# Substitutions in a minibinder against a Spirochaeta thermophila polymerase beta domain

The target was the DNA polymerase, beta domain protein region, from Spirochaeta thermophila. Its site combined a hydrophobic helical patch with neighbouring loops and strands rich in acidic residues.

Target sequence: MLKEGSKKKQHKGGELVPMKNEKMNRQELISLLRTLKPVLEDRYRIRSIALFGSFARDEQSQSSDIDLLVEFEEEADLFDLVGASQYLERHLHRPVDLVSSRALRENLQESVRKDVVFV

Starting minibinder, 71 residues: MSLREFLAEAFGEEEPNREGAAEPVYYRMLEYLEENGEELSESEYRMIMRLLEEAEEDIEREEERIRRAAQ

In silico complex, binder last:
């Protein structure tokens, strides 16, 4: 038969209050990035995008930057990098740290590769 | 001025003509770092150092093109 008390009645004071949480979680971020990806590819000469860092590990705080590893086309330059970063910050409403795969330093390469989530 | 405000001004918006543009921005970033470096967070410092590196690479590519054109 049916179990009783599967929902413990919570006697919270009064009202159902929706959680208005502006915090973005990992899956929401991946979903948004997929939506933005065609523009990044078309306008900023980006070949691929991967999430790394605290968001990739689902360990982000309210102050965490979004860390993205980006592969650029060969002709891309500094302005493509900065332009893409600014575009992403506008649409994600959060600081973005965009790292070019060709500029990835040796001391970061191992930890980044372990955490990467492709978009 | 914060780093983000500085970058928005130094890079501008949607400029299609980029020939030779990395070098002036590189020196503006160096000046900003010299004037504000002690006040930057660790993540801000890493960001501007990476941008300086990218700018140096762009400048070197531009200089190589100029040398080849002058031969």
């Amino acid at each position: 038969m049916l179990k009783e008390g599967s929902k413990k009645k919570q006697h919270k004071g009064g009202e159902l209050v929706p959680m208005k949480n502006e915090k973005m979680n990992r899956q929401e971020l991946i979903s948004l990035l997929r939506t933005l990806k065609p523009v990044l590819e078309d306008r900023y000469r980006i070949r691929s995008i991967a999430l790394f860092g605290s968001f990739a590990r689902d360990e982000q705080s309210q102050s965490s930057d979004i860390d993205l590893l980006v592969e650029f086309e060969e002709e891309a330059d500094l302005f493509d990098l900065v332009g893409a970063s600014q575009y992403l910050e506008r649409h994600l409403h959060r600081p973005v740290d965009l790292v070019s795969s060709r500029a990835l330093r040796e001391n970061l390469q191992e930890s980044v590769r372990k955490d990467v989530v492709f978009v | 001025m914060s780093l983000r405000e500085f970058l928005a001004e130094a890079f501008g918006e949607e400029e299609p003509n980029r020939e030779g543009a990395a070098e002036p921005v590189y020196y503006r970033m160096l000046e900003y770092l010299e004037e504000n470096g002690e006040e930057l967070s660790e993540s801000e410092y890493r960001m501007i150092m990476r941008l300086l590196e990218e700018a140096e690479e762009d400048i070197e590519r531009e200089e190589e093109r100029i040398r080849r054109a002058a031969q």

All structures and binding outcomes here were predictions, with no experimental measurement behind them.

At the start, binder Phe11, Ala21, Leu51 and Glu54 covered the patch formed by target Leu78, Phe79, Leu81 and Val82. Around it, binder Arg4, Arg18 and Arg50 paired with target carboxylates. Each candidate was made from the incumbent, the best design so far.

## Candidate 1

Introduced into the starting design, Leu7→Ala/Arg61→Leu produced a large loss in predicted binding. Binder Arg61 had hydrogen-bonded to the backbone of target Ala76, while Leu7 only grazed target Gln86. The variant could not be placed reliably. Leucine's side chain cannot donate that bond, a possible cause, though neither substitution was isolated.

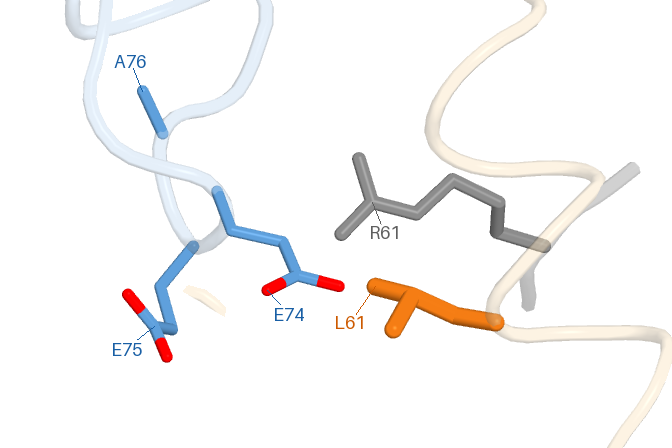
Arg61→Leu overlaid on the earlier pose, with the old side chain gray, the new one orange, and target Glu74, Glu75 and Ala76 blue. In every panel, a dashed line is a polar contact in that particular model; some don't hold up in repeat predictions, and the text doesn't count them.

## Candidate 2

As a result of Glu53→Asp/Arg61→Ile, predicted affinity decreased sharply. No dependable pose emerged. Binder Glu53 had made no lasting target contact, so suspicion fell again on exchanging Arg61's hydrogen bond for a hydrophobic side chain, although aspartate may also have weakened the binder's third helix.

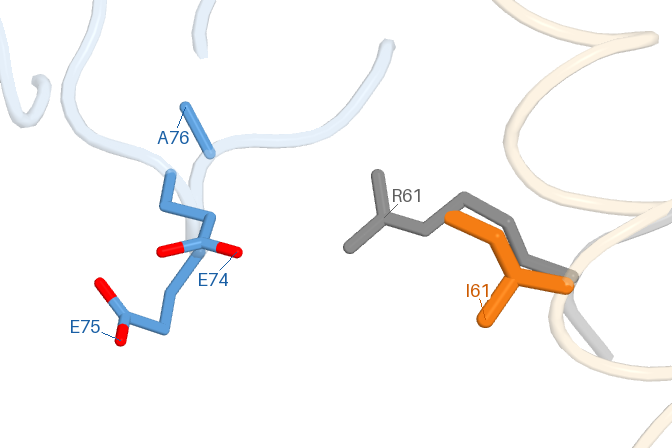
Arg61→Ile overlaid on the earlier pose, beside target Glu74, Glu75 and Ala76.

## Candidate 3

Computed affinity following Arg4→Glu/Gly12→Asn turned out far lower. Binder Arg4 had formed a salt bridge with target Glu89, and Gly12 had brushed target Gln86. The new placement was uncertain, but the charge reversal plausibly turned attraction into repulsion.

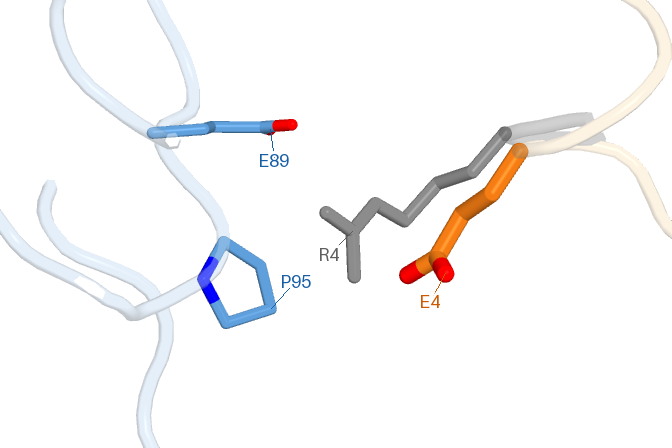
Arg4→Glu overlaid on the earlier pose, near target Glu89 and Pro95.

## Candidate 4

With Arg18→Lys/Asp58→His made, binding was expected to be much poorer. Binder Arg18 had bridged target Asp77 and Asp80 while lying against Phe79, and binder Asp58 had hydrogen-bonded to the backbone of target Leu78. No convincing complex formed. Lysine lacks arginine's broad guanidinium group and histidine differs from aspartate in shape, so either could have mattered.

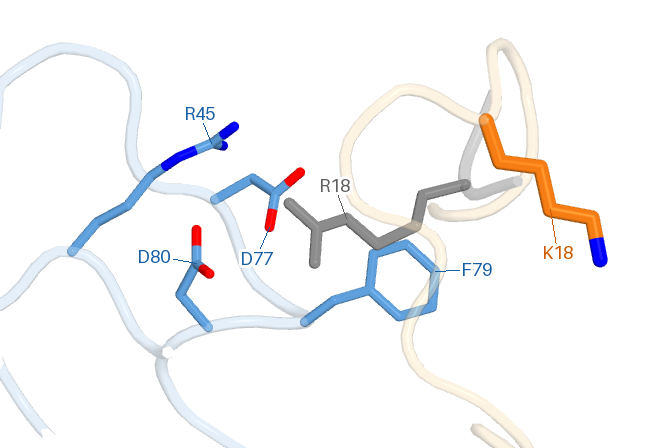
Arg18→Lys with target Arg45, Asp77, Phe79 and Asp80.

## Candidate 5

Introduced into the incumbent, still the starting design, Ala22→Gly/Ala55→Glu produced a large loss in modelled binding. The alanines had lightly touched target Phe79 and Leu78, respectively, and the variant found no trustworthy pose. Glycine may have loosened the binder's second helix, or glutamate may have brought charge too near the hydrophobic patch.

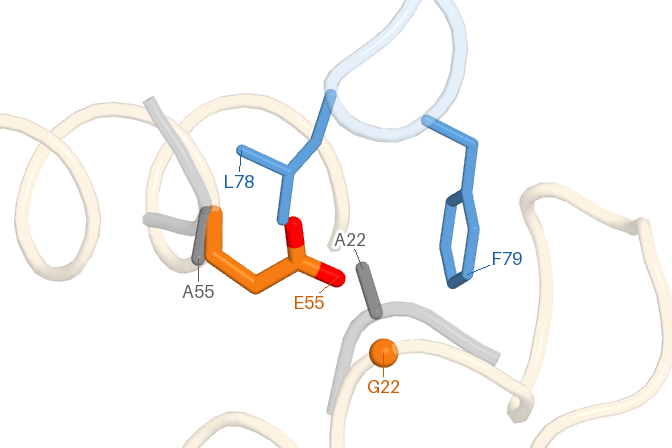
Ala22→Gly/Ala55→Glu overlaid on the earlier pose, beside target Leu78 and Phe79.

## Candidate 6

As a result of Ser43→Arg, predicted affinity increased. The serine, on the binder's third helix, had scarcely reached target Asp65. Arginine lay against it and formed salt bridges with target Asp65, Asp67 and Asp97, its length and positive charge apparently suiting this acidic cluster. This candidate became the incumbent.

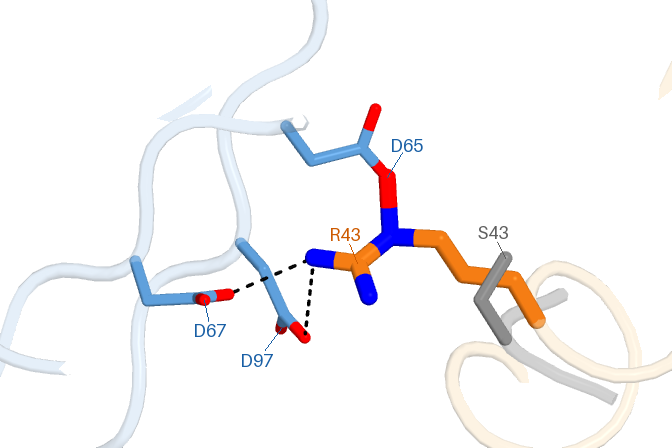
Ser43→Arg with target Asp65, Asp67 and Asp97.

## Candidate 7

Modelled affinity following Leu51→Val turned out far lower. Binder Leu51 had rested against target Val82, which the shorter valine hardly reached. The salt bridge from binder Arg4 to target Glu89 also disappeared. New bridges from binder Arg46 to target Asp65 and Asp97 did not compensate, suggesting that close hydrophobic packing mattered more.

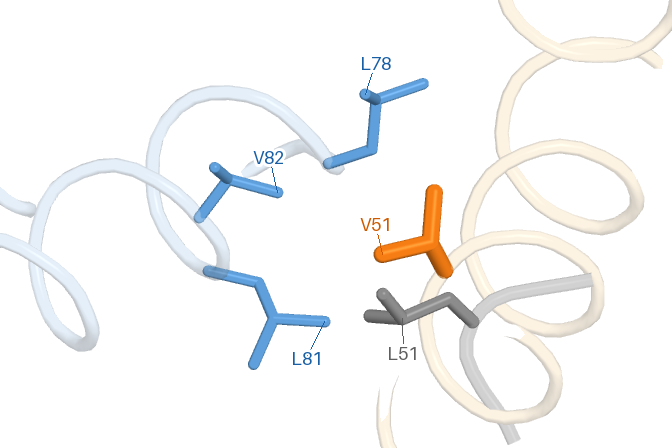
Leu51→Val with target Leu78, Leu81 and Val82.

## Candidate 8

With Leu3→Phe/Arg43→Ser made, binding was predicted to be poorer. Binder position 3 had no steady target contact in either form. Serine gave up Arg43's salt bridges to the acidic cluster, the likelier cause, although binder Arg46 picked up target Asp97.

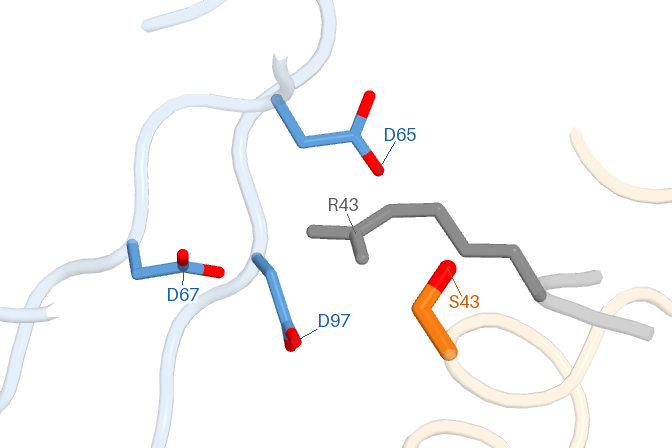
Arg43→Ser with target Asp65, Asp67 and Asp97.

## Candidate 9

Introduced into the incumbent, Tyr32→Phe produced essentially no net change in predicted binding. Neither ring, on the binder's second helix, engaged the target, so the hydroxyl appeared dispensable. Contacts shifted elsewhere without benefit, and the substitution was not kept.

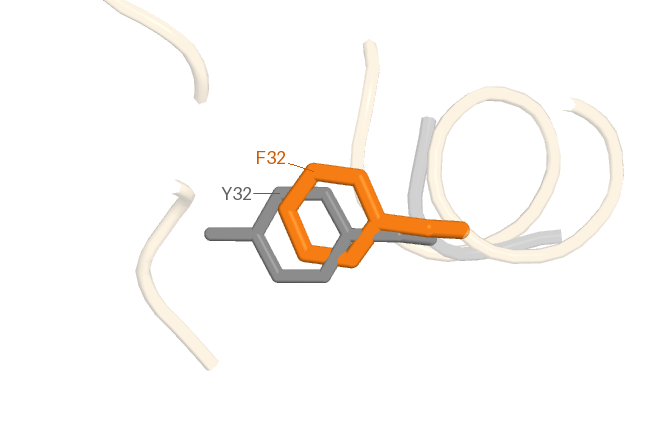
Tyr32→Phe, with no target residue close enough to draw.

## Candidate 10

As a result of Glu13→Pro/Arg43→Ile, computed affinity decreased steeply. Isoleucine only grazed target Asp65 and offered the acidic cluster no charge. Proline lost Glu13's faint contact with target Arg90 and may have distorted the binder loop. Their shares of the loss could not be separated.

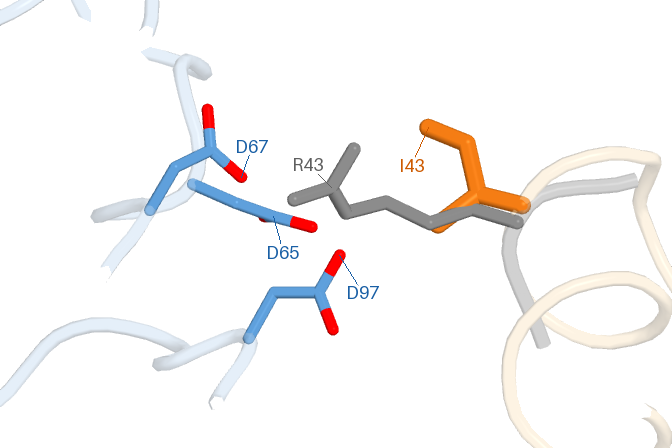
Arg43→Ile with target Asp65, Asp67 and Asp97.

## Candidate 11

Predicted affinity following Arg50→Lys turned out lower. Lysine, on the binder's third helix, kept the salt bridge to target Asp97 and even added a hydrogen bond to the backbone of target Leu98. The contacts did not explain the loss.

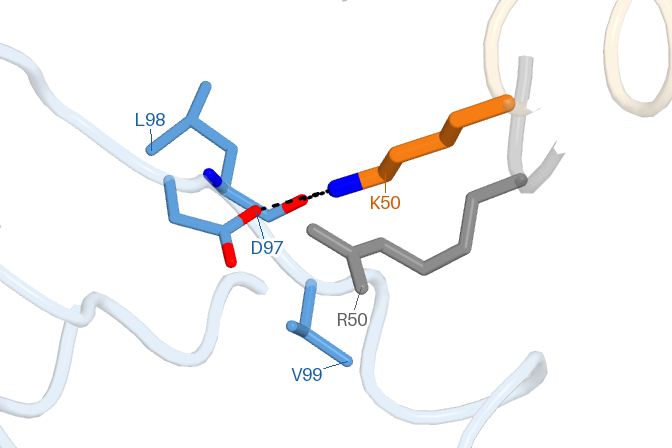
Arg50→Lys with target Asp97, Leu98 and Val99.

## Candidate 12

With Gly12→Ser/Val25→Trp made, binding was expected to be much poorer. Serine lost glycine's slight contact with target Gln86, while tryptophan, like valine, leaned on target Phe79. Binder Phe11 left target Leu78 and met Gly83, suggesting that the bulky indole or the serine had disturbed packing across the patch.

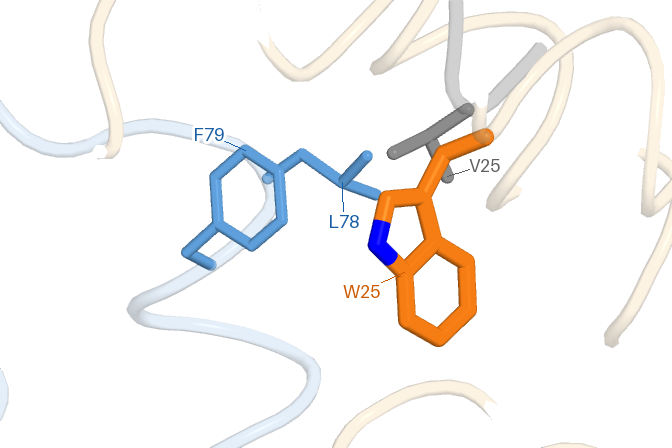
Val25→Trp with target Leu78 and Phe79.

## Candidate 13

Introduced into the incumbent, Glu13→Asn left modelled binding about the same. This binder loop residue lost only a glancing contact with target Arg90, which apparently contributed little. The incumbent still carried Ser43→Arg alone.

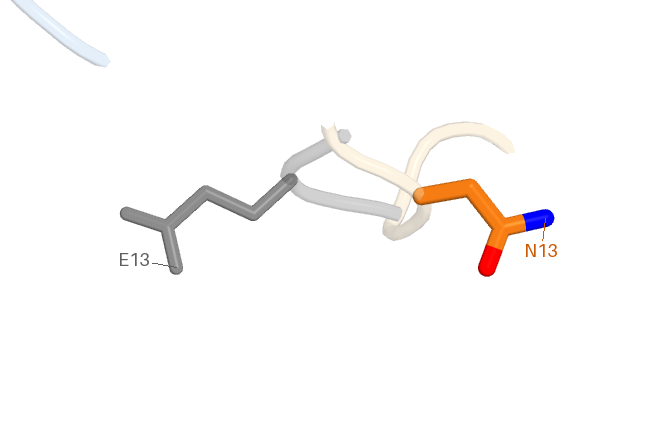
Glu13→Asn, with the old binder overlaid on the new pose and no target residue near enough to draw.

## Candidate 14

As a result of Glu14→Gly/Ala22→Tyr, predicted affinity increased. Where alanine had only skimmed target Phe79, tyrosine packed against both Phe79 and Asp77 and hydrogen-bonded to the latter. A ring with a polar tip seemed well suited to this edge of the patch, though it was not tested alone. Glycine gave up Glu14's salt bridge to the target's own Arg43. Elsewhere, binder Glu57 paired with target Arg102, and binder Arg61 bonded to the backbone of target Ala76. Both substitutions were carried forward.

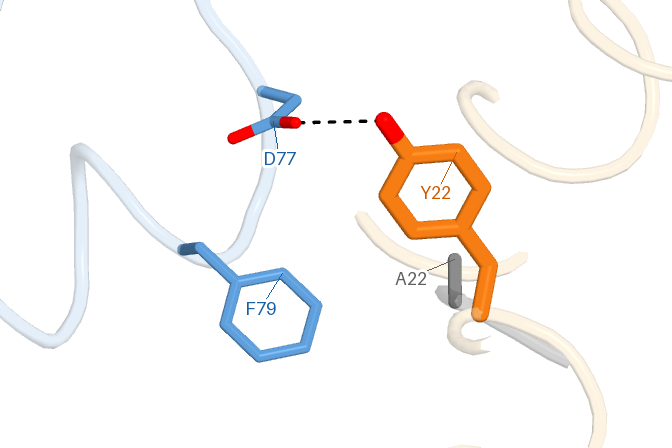
Ala22→Tyr with target Asp77 and Phe79.

## Candidate 15

Computed affinity following Val25→Ile/Met47→Gln turned out higher. Methionine had only brushed target Val96 and Asp97, whereas glutamine settled against Asp97, perhaps because an amide suited that charged surface better. Valine had lightly touched target Leu78 and Phe79 in this incumbent, and isoleucine grazed only Leu78. Neither change could be credited alone, and both were kept.

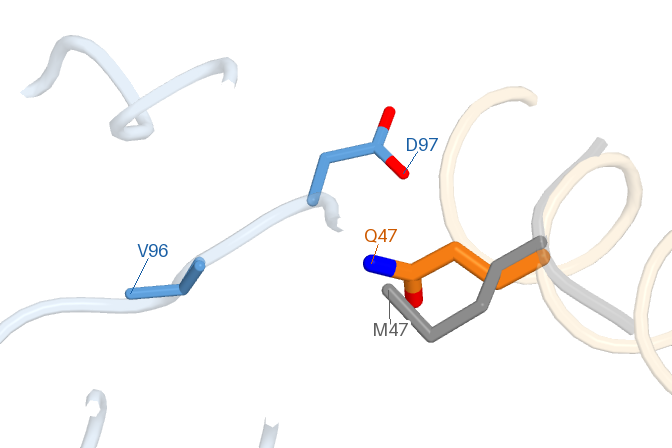
Met47→Gln with target Val96 and Asp97.

## Candidate 16

With Tyr32→Phe/Arg43→Ser made, binding was predicted to be comparable. Binder position 32 again stayed clear of the target, and serine replaced Arg43's salt bridges with a hydrogen bond to target Asp65. Set against candidate 8, this suggested that the remodelled interface depended less on those bridges. The incumbent stood.

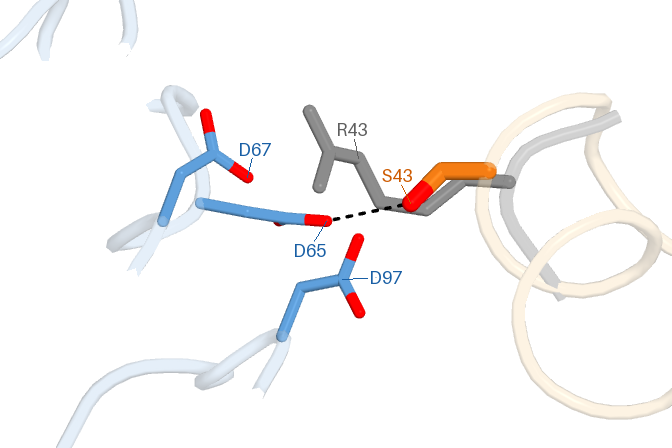
Arg43→Ser beside target Asp65, Asp67 and Asp97.

## Candidate 17

Introduced into the incumbent, Tyr22→Met/Arg43→Glu produced a large loss in predicted binding. The variant had no reliable placement. Methionine lacked the ring and hydroxyl that had engaged target Phe79 and Asp77, while glutamate would have faced the target's acidic cluster with a like charge. Either could have contributed, and neither was kept.

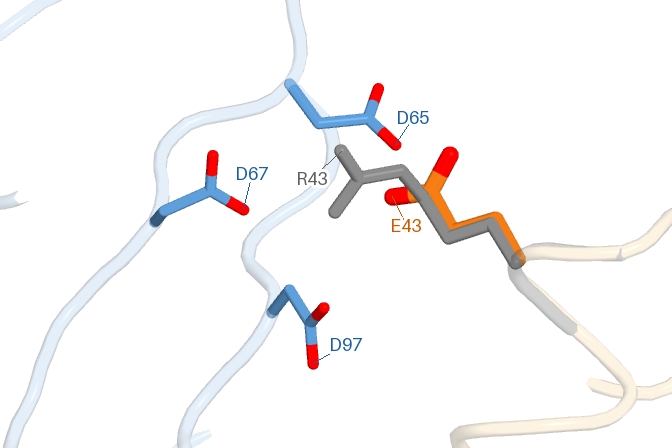
Arg43→Glu overlaid on the earlier pose, near target Asp65, Asp67 and Asp97.

## The final design and what the target wanted

Candidate 15 was the best overall, carrying Glu14→Gly/Ala22→Tyr/Val25→Ile/Ser43→Arg/Met47→Gln. Its interface was modelled with confidence, and its predicted binding was far better than the starting design's.

Final sequence: MSLREFLAEAFGEGEPNREGAYEPIYYRMLEYLEENGEELSEREYRQIMRLLEEAEEDIEREEERIRRAAQ

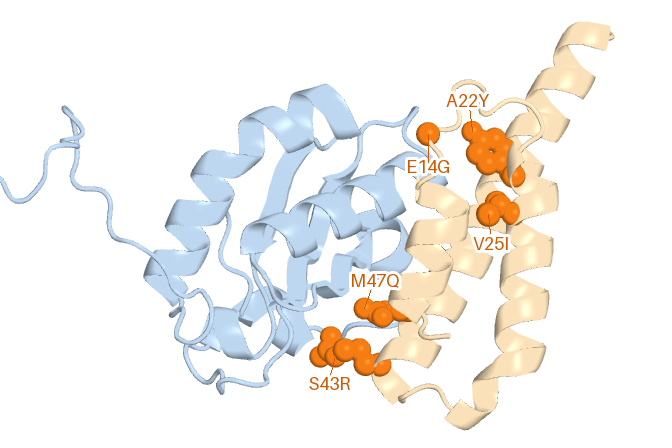
The final complex, with the target pale blue, the binder pale orange, and side chains that differ from the start as orange spheres.

The predictions favored a closely fitted hydrophobic centre, with binder Phe11, Ala21 and a full-length leucine at 51 covering target Leu78, Phe79, Leu81 and Val82. At its edges they favored tyrosine at binder position 22 and glutamine at 47, each introduced alongside another change.

Around that centre, they favored arginines facing target acids: binder position 4 with Glu89, 18 with Asp77 and Asp80, 50 with Asp97, and 43 with the Asp65, Asp67 and Asp97 cluster, although serine at 43 sufficed in the later background. Binder Asp58 and Arg61 supplied hydrogen bonds to the target backbone.

The clearest changes to avoid in the binder were valine at 51 and lysine at 50. On the weaker evidence of paired substitutions, the predictions also disfavored glutamate at 4, 43 or 55, aliphatic residues at 43 or 61, and tryptophan at 25.